The target is a PadR family transcriptional regulator from Planctomycetota, possibly just one domain of it. The site is a patch where strands meet a short helix, with exposed arginines and a proline. The binder is a nanobody, numbered sequentially along its chain rather than by an antibody scheme.

Target sequence: MPPRMADKLERDLSVGTAWLVVLAVIAGADEAIHGYEIARRLADDAPEGLSFKQGTLYPMLRAMEADGLIRSSLVPSTEGPARKCFVLTPDGRRVLSAWTDTWRRTSRWVNRIVGGLDAGR

Starting nanobody: QVQLQESGGGLVQAGGSLRLSCAVSGSTVSTYFVDWYRQAPGKQRELVASLNDDGSTNYADSVKGRFTITRDNAKNTVYLQMNSLKPEDTAVYYCHAWRPISPNSDEYYEYWGQGTQVTVSS

The predicted pose of the binder on its target:
């Protein structure tokens, strides 16, 4: 397979799942979470090609806040400048739940079809 | 038991000002995140201004510099001061208050007002 074609699938998946994974990372935090910590958790265990650069993450966070899915504030720090932190809003929680259900159904369907290829050998 | 009551909407000419009020009963307003949303006919509801429980604020780009959200704890009321109004600000404006039930909860106390109409004529 040409490298460009493999990169296309990875890119399309990254774009299509970006807001879902960001919401999930914020939801998994015990408290308001820093942008740098969001980026770090997204990088952990990320499949090759499915990572975010910080230059892409913060514009996305702004768009999600404008849509009312997350809320930010500056939190004072004992060890440096105040940091911008994020929590989910009630709408963000409802959207996360709905999108998680959609992903589970979609991934199960895709896995059945791909798994059929393995079984047909 | 918690109720939000909006007031202060109405008809105003472009360039004019209005102040919306959101009076909270049944609970203390300072314990909530408080938002103003608006919904124009045929459009999705959009976040206009937000006030965090720590007093910090955020605004939609379309209203930044023209609108100001404030809280008066003694009156248990949140305000939206709207200056330099434009016809595109015409919408029903809703007050929204919420907080997580616990620090890492996926459940919330969440309340909405009934909305107040703002109409800006040219």
């Amino acid at each position: 397979m040409p490298p460009r074609m493999a990169d296309k699938l990875e890119r399309d998946l990254s774009v299509g799942t970006a807001w879902l994974v960001v919401l999930a990372v914020i939801a998994g935090a015990d408290e308001a979470i820093h942008g740098y910590e969001i980026a770090r958790r997204l990088a952990d265990d990320a499949p090759e090609g499915l990572s975010f650069k910080q230059g892409t993450l913060y514009p996305m966070l702004r768009a999600m806040e404008a849509d009312g899915l997350i809320r930010s504030s500056l939190v004072p720090s004992t060890e440096g400048p105040a940091r911008k932190c994020f929590v989910l809003t009630p709408d963000g929680r409802r959207v996360l739940s709905a999108w998680t259900d959609t992903w589970r159904r979609t991934s199960r369907w895709v896995n059945r079809i791909v798994g059929g290829l393995d079984a047909g050998r | 038991q918690v109720q939000l009551q909006e007031s202060g909407g109405g008809l105003v000419q472009a360039g004019g000002s209005l102040r919306l009020s959101c009076a909270v009963s049944g609970s203390t307003v300072s314990t909530y995140f408080v938002d103003w949303y608006r919904q124009a006919p045929g459009k999705q509801r959009e976040l206009v201004a937000s006030l965090n429980d720590d007093g910090s604020t955020n605004y939609a780009d379309s209203v930044k510099g023209r609108f100001t959200i404030t809280r008066d704890n003694a009156k248990n009321t949140v305000y939206l001061q709207m200056n330099s109004l434009k016809p595109e600000d015409t919408a029903v404006y809703y007050c929204h208050a919420w907080r997580p039930i616990s620090p890492n909860s996926d459940e919330y106390y969440e309340y909405w007002g009934q909305g107040t109409q703002v109409t800006v004529s040219s």

The structures and the effects on binding are all computational predictions, not experimental measurements. Each step was compared with the parent sequence, meaning the best design up to that point.

## Step 1: D35L

D35L scored far below the parent sequence. The binder's Asp35, in CDR1, had formed a salt bridge with the target's Arg71, and with leucine the model found no reliable binding arrangement. Leucine is similar in size but uncharged, so it probably left the arginine without a needed partner.

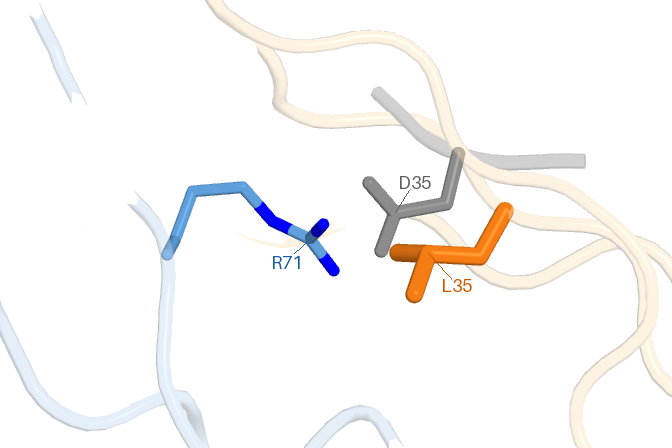
D35L beside target Arg71, with the old side chain gray, the new one orange and the target blue. These views use one predicted model apiece and draw its polar contacts as dashes; only those that persist from model to model count as bonds in the text.

## Step 2: N52Y

The predicted effect of N52Y was strongly negative. Asn52 in CDR2 had rested against the target's Arg71, hydrogen bonding to it and to the backbone of Ser72. The variant could not be placed convincingly, perhaps because a large ring did not fit where the small amide had.

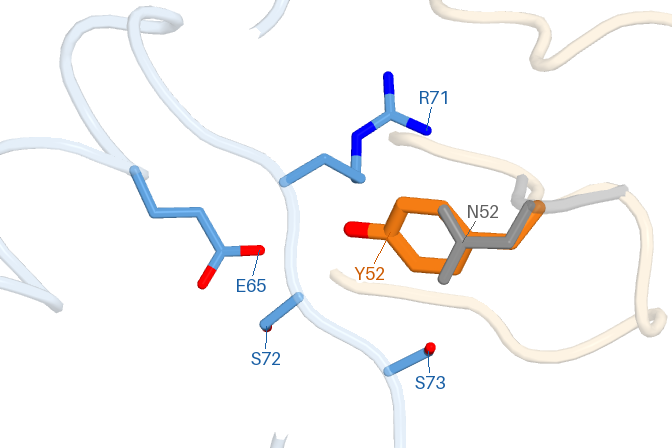
N52Y overlaid on the earlier pose, near target Arg71 and Ser72.

## Step 3: W98Q

With W98Q, the nanobody was expected to be a much weaker binder. Trp98 in CDR3 had lain across the target's Arg71, Thr89 and Pro90, and no dependable complex emerged without it. A flexible, polar glutamine presumably could not replace the indole's broad face.

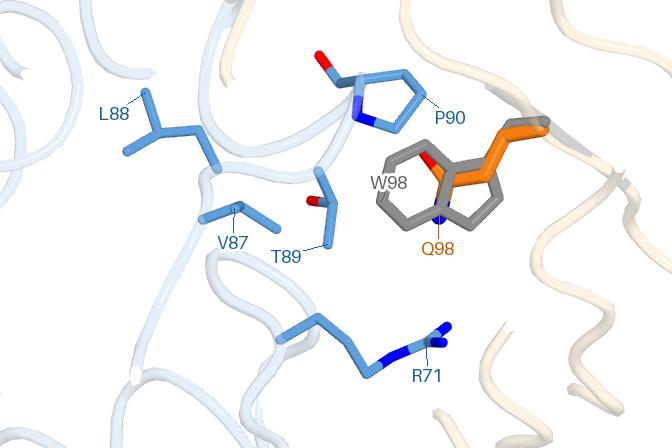
W98Q overlaid on the earlier pose, near target Arg71, Thr89 and Pro90.

## Step 4: F33W+W98F

F33W+W98F scored well below the parent sequence. Phe33 in CDR1 and Trp98 had both leaned on the target's Arg71, and exchanging their ring types left the binding mode uncertain. Keeping both positions aromatic was not enough, though this step could not show which mutation was responsible.

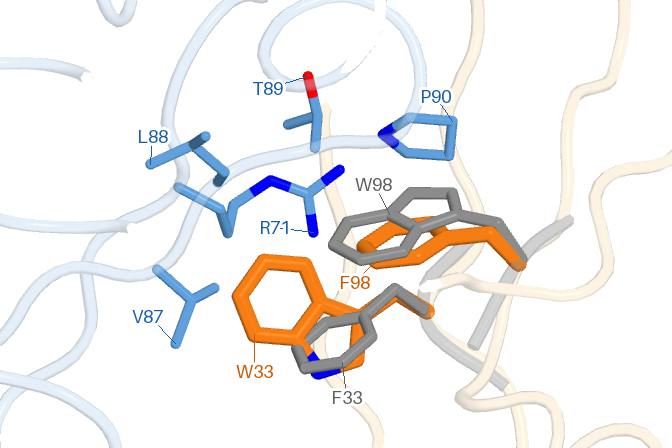
F33W+W98F overlaid on the earlier pose, around target Arg71, Val87 and Pro90.

## Step 5: N58E

N58E had a large negative predicted effect. Asn58 in CDR2 had hydrogen bonded to the target's Glu65 and Ser72 backbone, while the variant had no trustworthy placement. Glutamate lacks the amide's hydrogen bond donor and would plausibly repel Glu65.

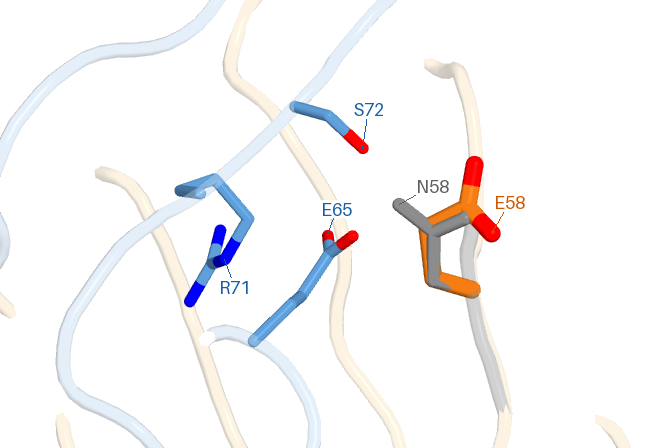
N58E overlaid on the earlier pose, facing target Glu65 and Ser72.

## Step 6: F33K

F33K was expected to bind far more weakly, and the model could not settle on a complex. Lysine removed the ring that had rested on the target's Arg71 and likely put one positive charge beside another.

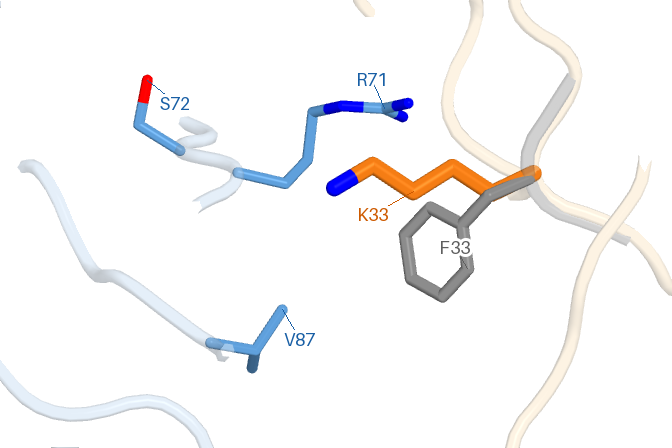
F33K overlaid on the earlier pose, next to target Arg71.

## Step 7: D54Y

The predicted effect of D54Y was about neutral. Asp54 in CDR2 had only grazed the target's Ser73 and Leu74, whereas tyrosine packed against both. Elsewhere, the binder's Phe33 reached Val87 and its Tyr108 bonded to the Thr89 backbone, but Ser50 and Asn52 gave up packing and a hydrogen bond, respectively, with Arg71, and Asn58 released Ser72. Gains and losses apparently cancelled, and the mutation was not kept.

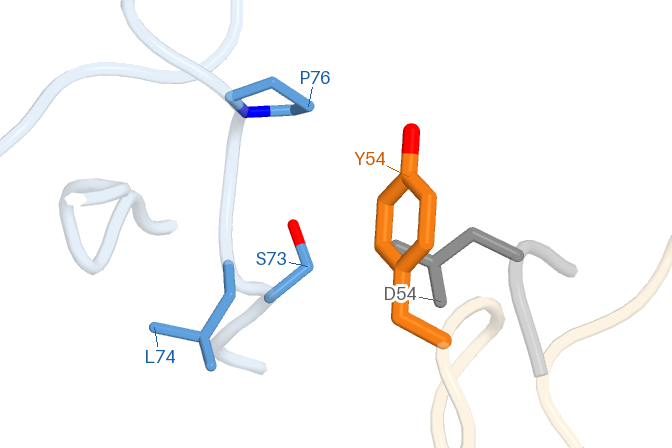
D54Y alongside target Ser73, Leu74 and Pro76.

## Step 8: P103N

P103N scored above the parent sequence and was carried forward. Both the old and new CDR3 residues only brushed the target's Asp30, and the binder's Asn58 lost its bond to the Ser72 backbone, so the contacts did not explain the gain. Replacing proline does free a backbone NH and loosen the loop, which may have helped.

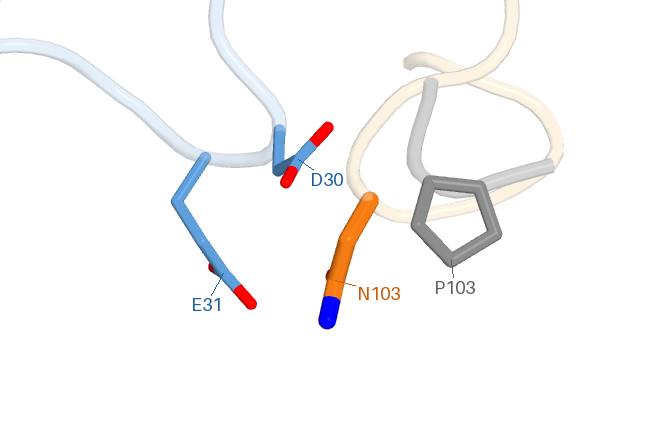
P103N near target Asp30 and Glu31.

## Step 9: D35E

D35E scored far below the new parent sequence. Glutamate kept the charge that had paired with the target's Arg71, yet gave no credible complex. Together with D35L, this suggested that the salt bridge needed both a negative charge and aspartate's shorter reach.

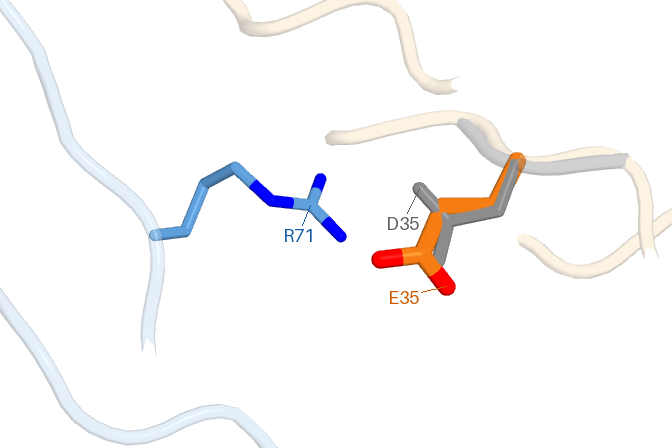
D35E overlaid on the earlier pose, opposite target Arg71.

## Step 10: N52Q

The N52Q variant was expected to be a much weaker binder. Asn52 had been touching the target's Arg71 and bonding to the Ser72 backbone, and the longer amide left the docking unresolved. As with tyrosine, a side chain larger than asparagine seemed not to suit this spot.

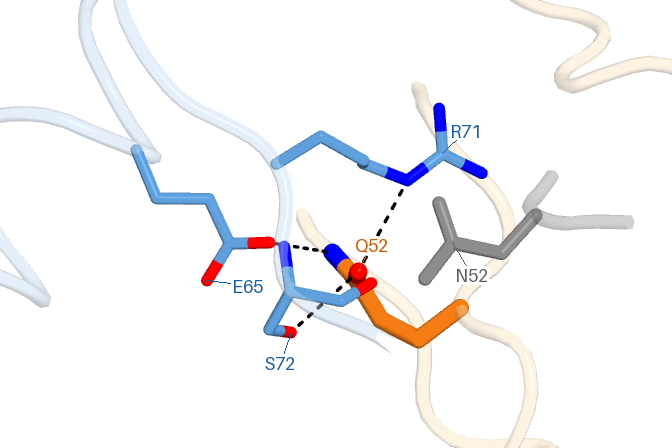
N52Q near target Glu65, Arg71 and Ser72.

## Step 11: S102F

The predicted effect of S102F was positive, and it joined the parent sequence. Ser102 in CDR3 had made no lasting contact, but phenylalanine packed against the target's Ala29, Asp30 and Glu31 loop and against Val87.

The binder also shifted on the target. Its Pro100 met Val87, Ile101 met Arg93, and Asn103 formed a backbone-to-backbone hydrogen bond with Ala27. In exchange, Asn58 left Glu65, and Tyr108 lost its hold on Leu88 and Thr89. The ring likely gave CDR3 a new anchor that outweighed those losses.

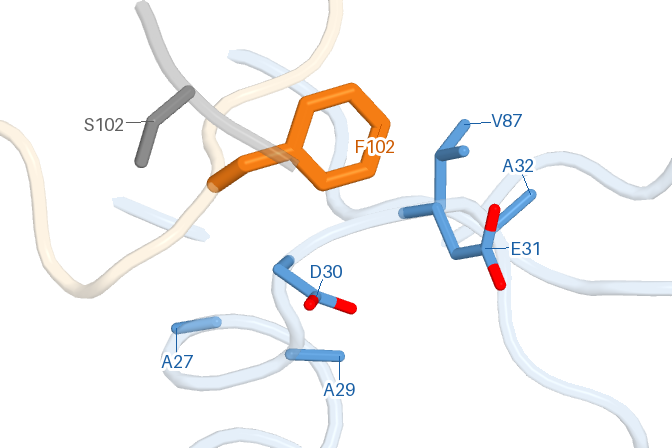
S102F, with the old binder overlaid on the new pose, near target Ala29, Asp30, Glu31 and Val87.

## Step 12: F33W+Y108I

F33W+Y108I was expected to be a stronger binder, and both mutations were retained. Trp33 covered the target's Val87 as well as Arg71, where phenylalanine had packed only on the arginine. In CDR3, Tyr108 had been left without a stable contact, whereas isoleucine settled against Pro90, Arg93 and Arg94, plausibly using the arginines' nonpolar stems.

The binder's Ile101 also gained a backbone hydrogen bond with Leu88 and packing on Leu88 and Pro90, while Asn52 lost its bonds to Arg71 and Ser72. Neither mutation could be credited alone. Trp33 was at least tolerated here, which pointed to W98F as the problem in step 4, although the background differed.

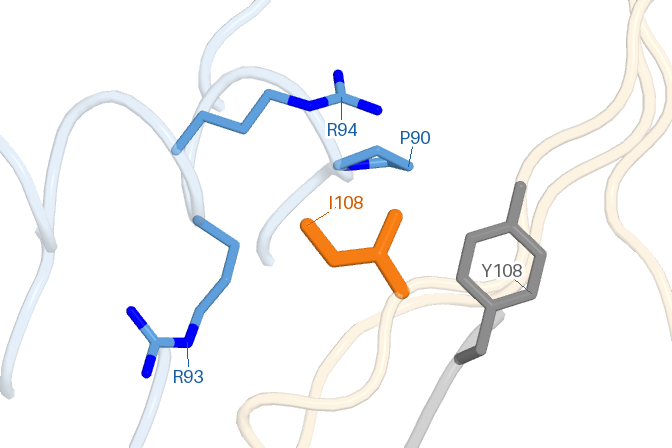
Y108I beside target Pro90, Arg93 and Arg94.

## Step 13: P100V

P100V scored below the parent sequence. Valine touched the target's Val87 just as proline had, and the binder's Phe102 picked up Ala32. However, the neighboring Ile101 lost its backbone bond to Leu88 and its packing on Leu88 and Pro90. Proline's rigidity probably helped hold this stretch of CDR3 in shape.

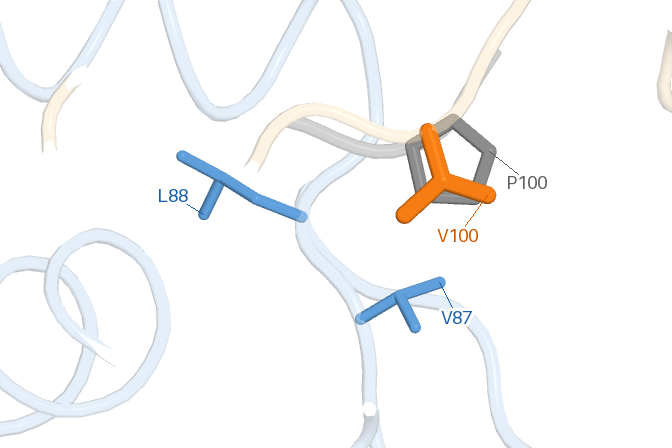
P100V near target Val87 and Leu88.

## Step 14: F102G+N103D

For F102G+N103D, the predicted effect was sharply negative. Glycine merely skimmed the target loop that Phe102 had packed against. Asn103 had bonded through its backbone to Ala27 and Ala29 and rested on Asp30, but aspartate held no stable contact. The binder's Ile101 again came away from Leu88 and Pro90. Losing the ring, loosening the backbone and adding a negative charge near Asp30 and Glu31 could each have contributed.

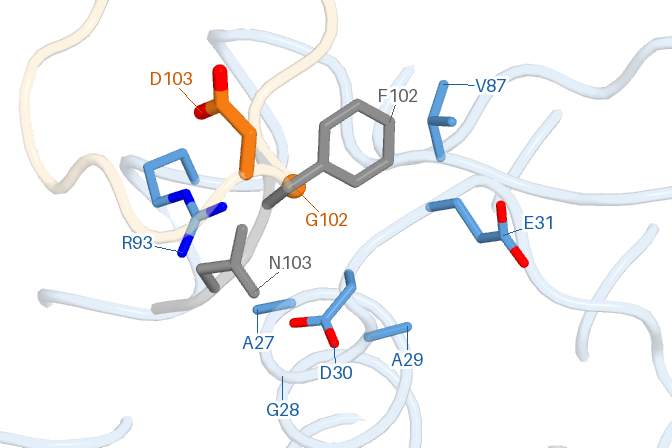
F102G+N103D by the target's Ala27 to Glu31 stretch, Val87 and Arg93.

## Step 15: N52T

N52T scored about level with the parent sequence and was not adopted. By now Asn52 only grazed the target's Ser73, and threonine did the same. The tolerance could reflect threonine's small size, the position's reduced role in the shifted interface, or both.

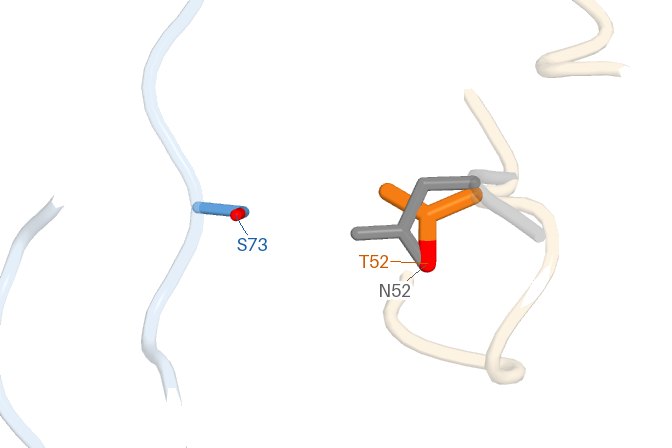
N52T next to target Ser73.

## Step 16: W98N

With W98N, a far weaker binder was expected. Trp98 had been spanning the target's Arg71, Val87, Thr89 and Pro90, and asparagine yielded no reliable complex. As with glutamine, a small polar group apparently could not substitute for the large ring.

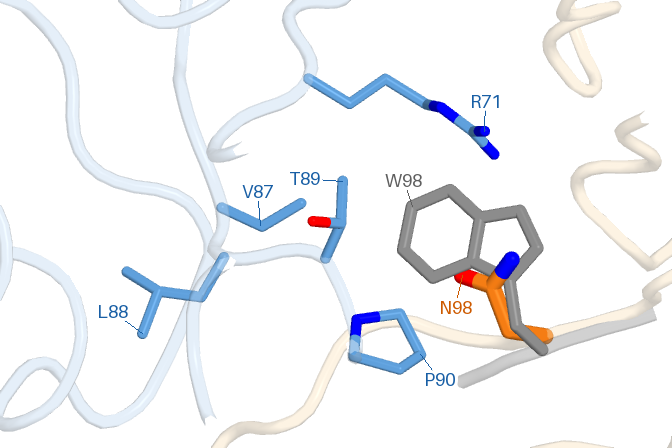
W98N overlaid on the earlier pose, near target Arg71, Val87, Thr89 and Pro90.

## The best design and what the target wants

The best design came from step 12 and carried F33W+S102F+P103N+Y108I. It scored far above the starting nanobody, with a confidently modelled interface.

Final sequence: QVQLQESGGGLVQAGGSLRLSCAVSGSTVSTYWVDWYRQAPGKQRELVASLNDDGSTNYADSVKGRFTITRDNAKNTVYLQMNSLKPEDTAVYYCHAWRPIFNNSDEIYEYWGQGTQVTVSS

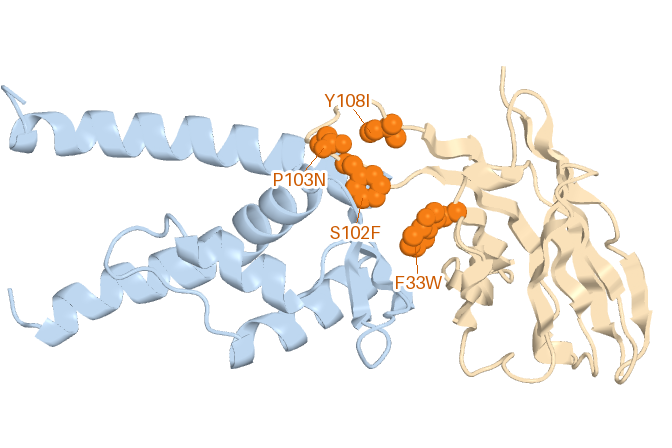
The final complex, with the target pale blue, the binder pale orange and the mutated side chains as orange spheres.

The predictions favor surrounding the target's Arg71 with a short acid and aromatic rings: Asp35, Trp98 and an aromatic at binder position 33. Trp98, which also covers Val87, Thr89 and Pro90, was never replaced without a large predicted loss.

They also favor a CDR3 that combines nonpolar packing with backbone hydrogen bonds. Pro100 appears to position Ile101 against the target's Leu88, Phe102 lies between the Ala29 to Glu31 loop and Val87, and Asn103 and Asn104 bond to the Ala27 backbone. On the target helix, the binder's Ile108 packs on Pro90, Arg93 and Arg94, and Glu110 pairs with Arg94, though that glutamate was never varied.

The models argue against lengthening or neutralizing Asp35, shrinking Trp98, putting lysine at 33, or swapping Pro100 for valine. Removing the Phe102 ring while making 103 acidic was also disfavored. In CDR2, larger residues at 52 and an acid at 58 fared poorly while those positions still engaged the target, and extra packing at 54 brought no predicted gain.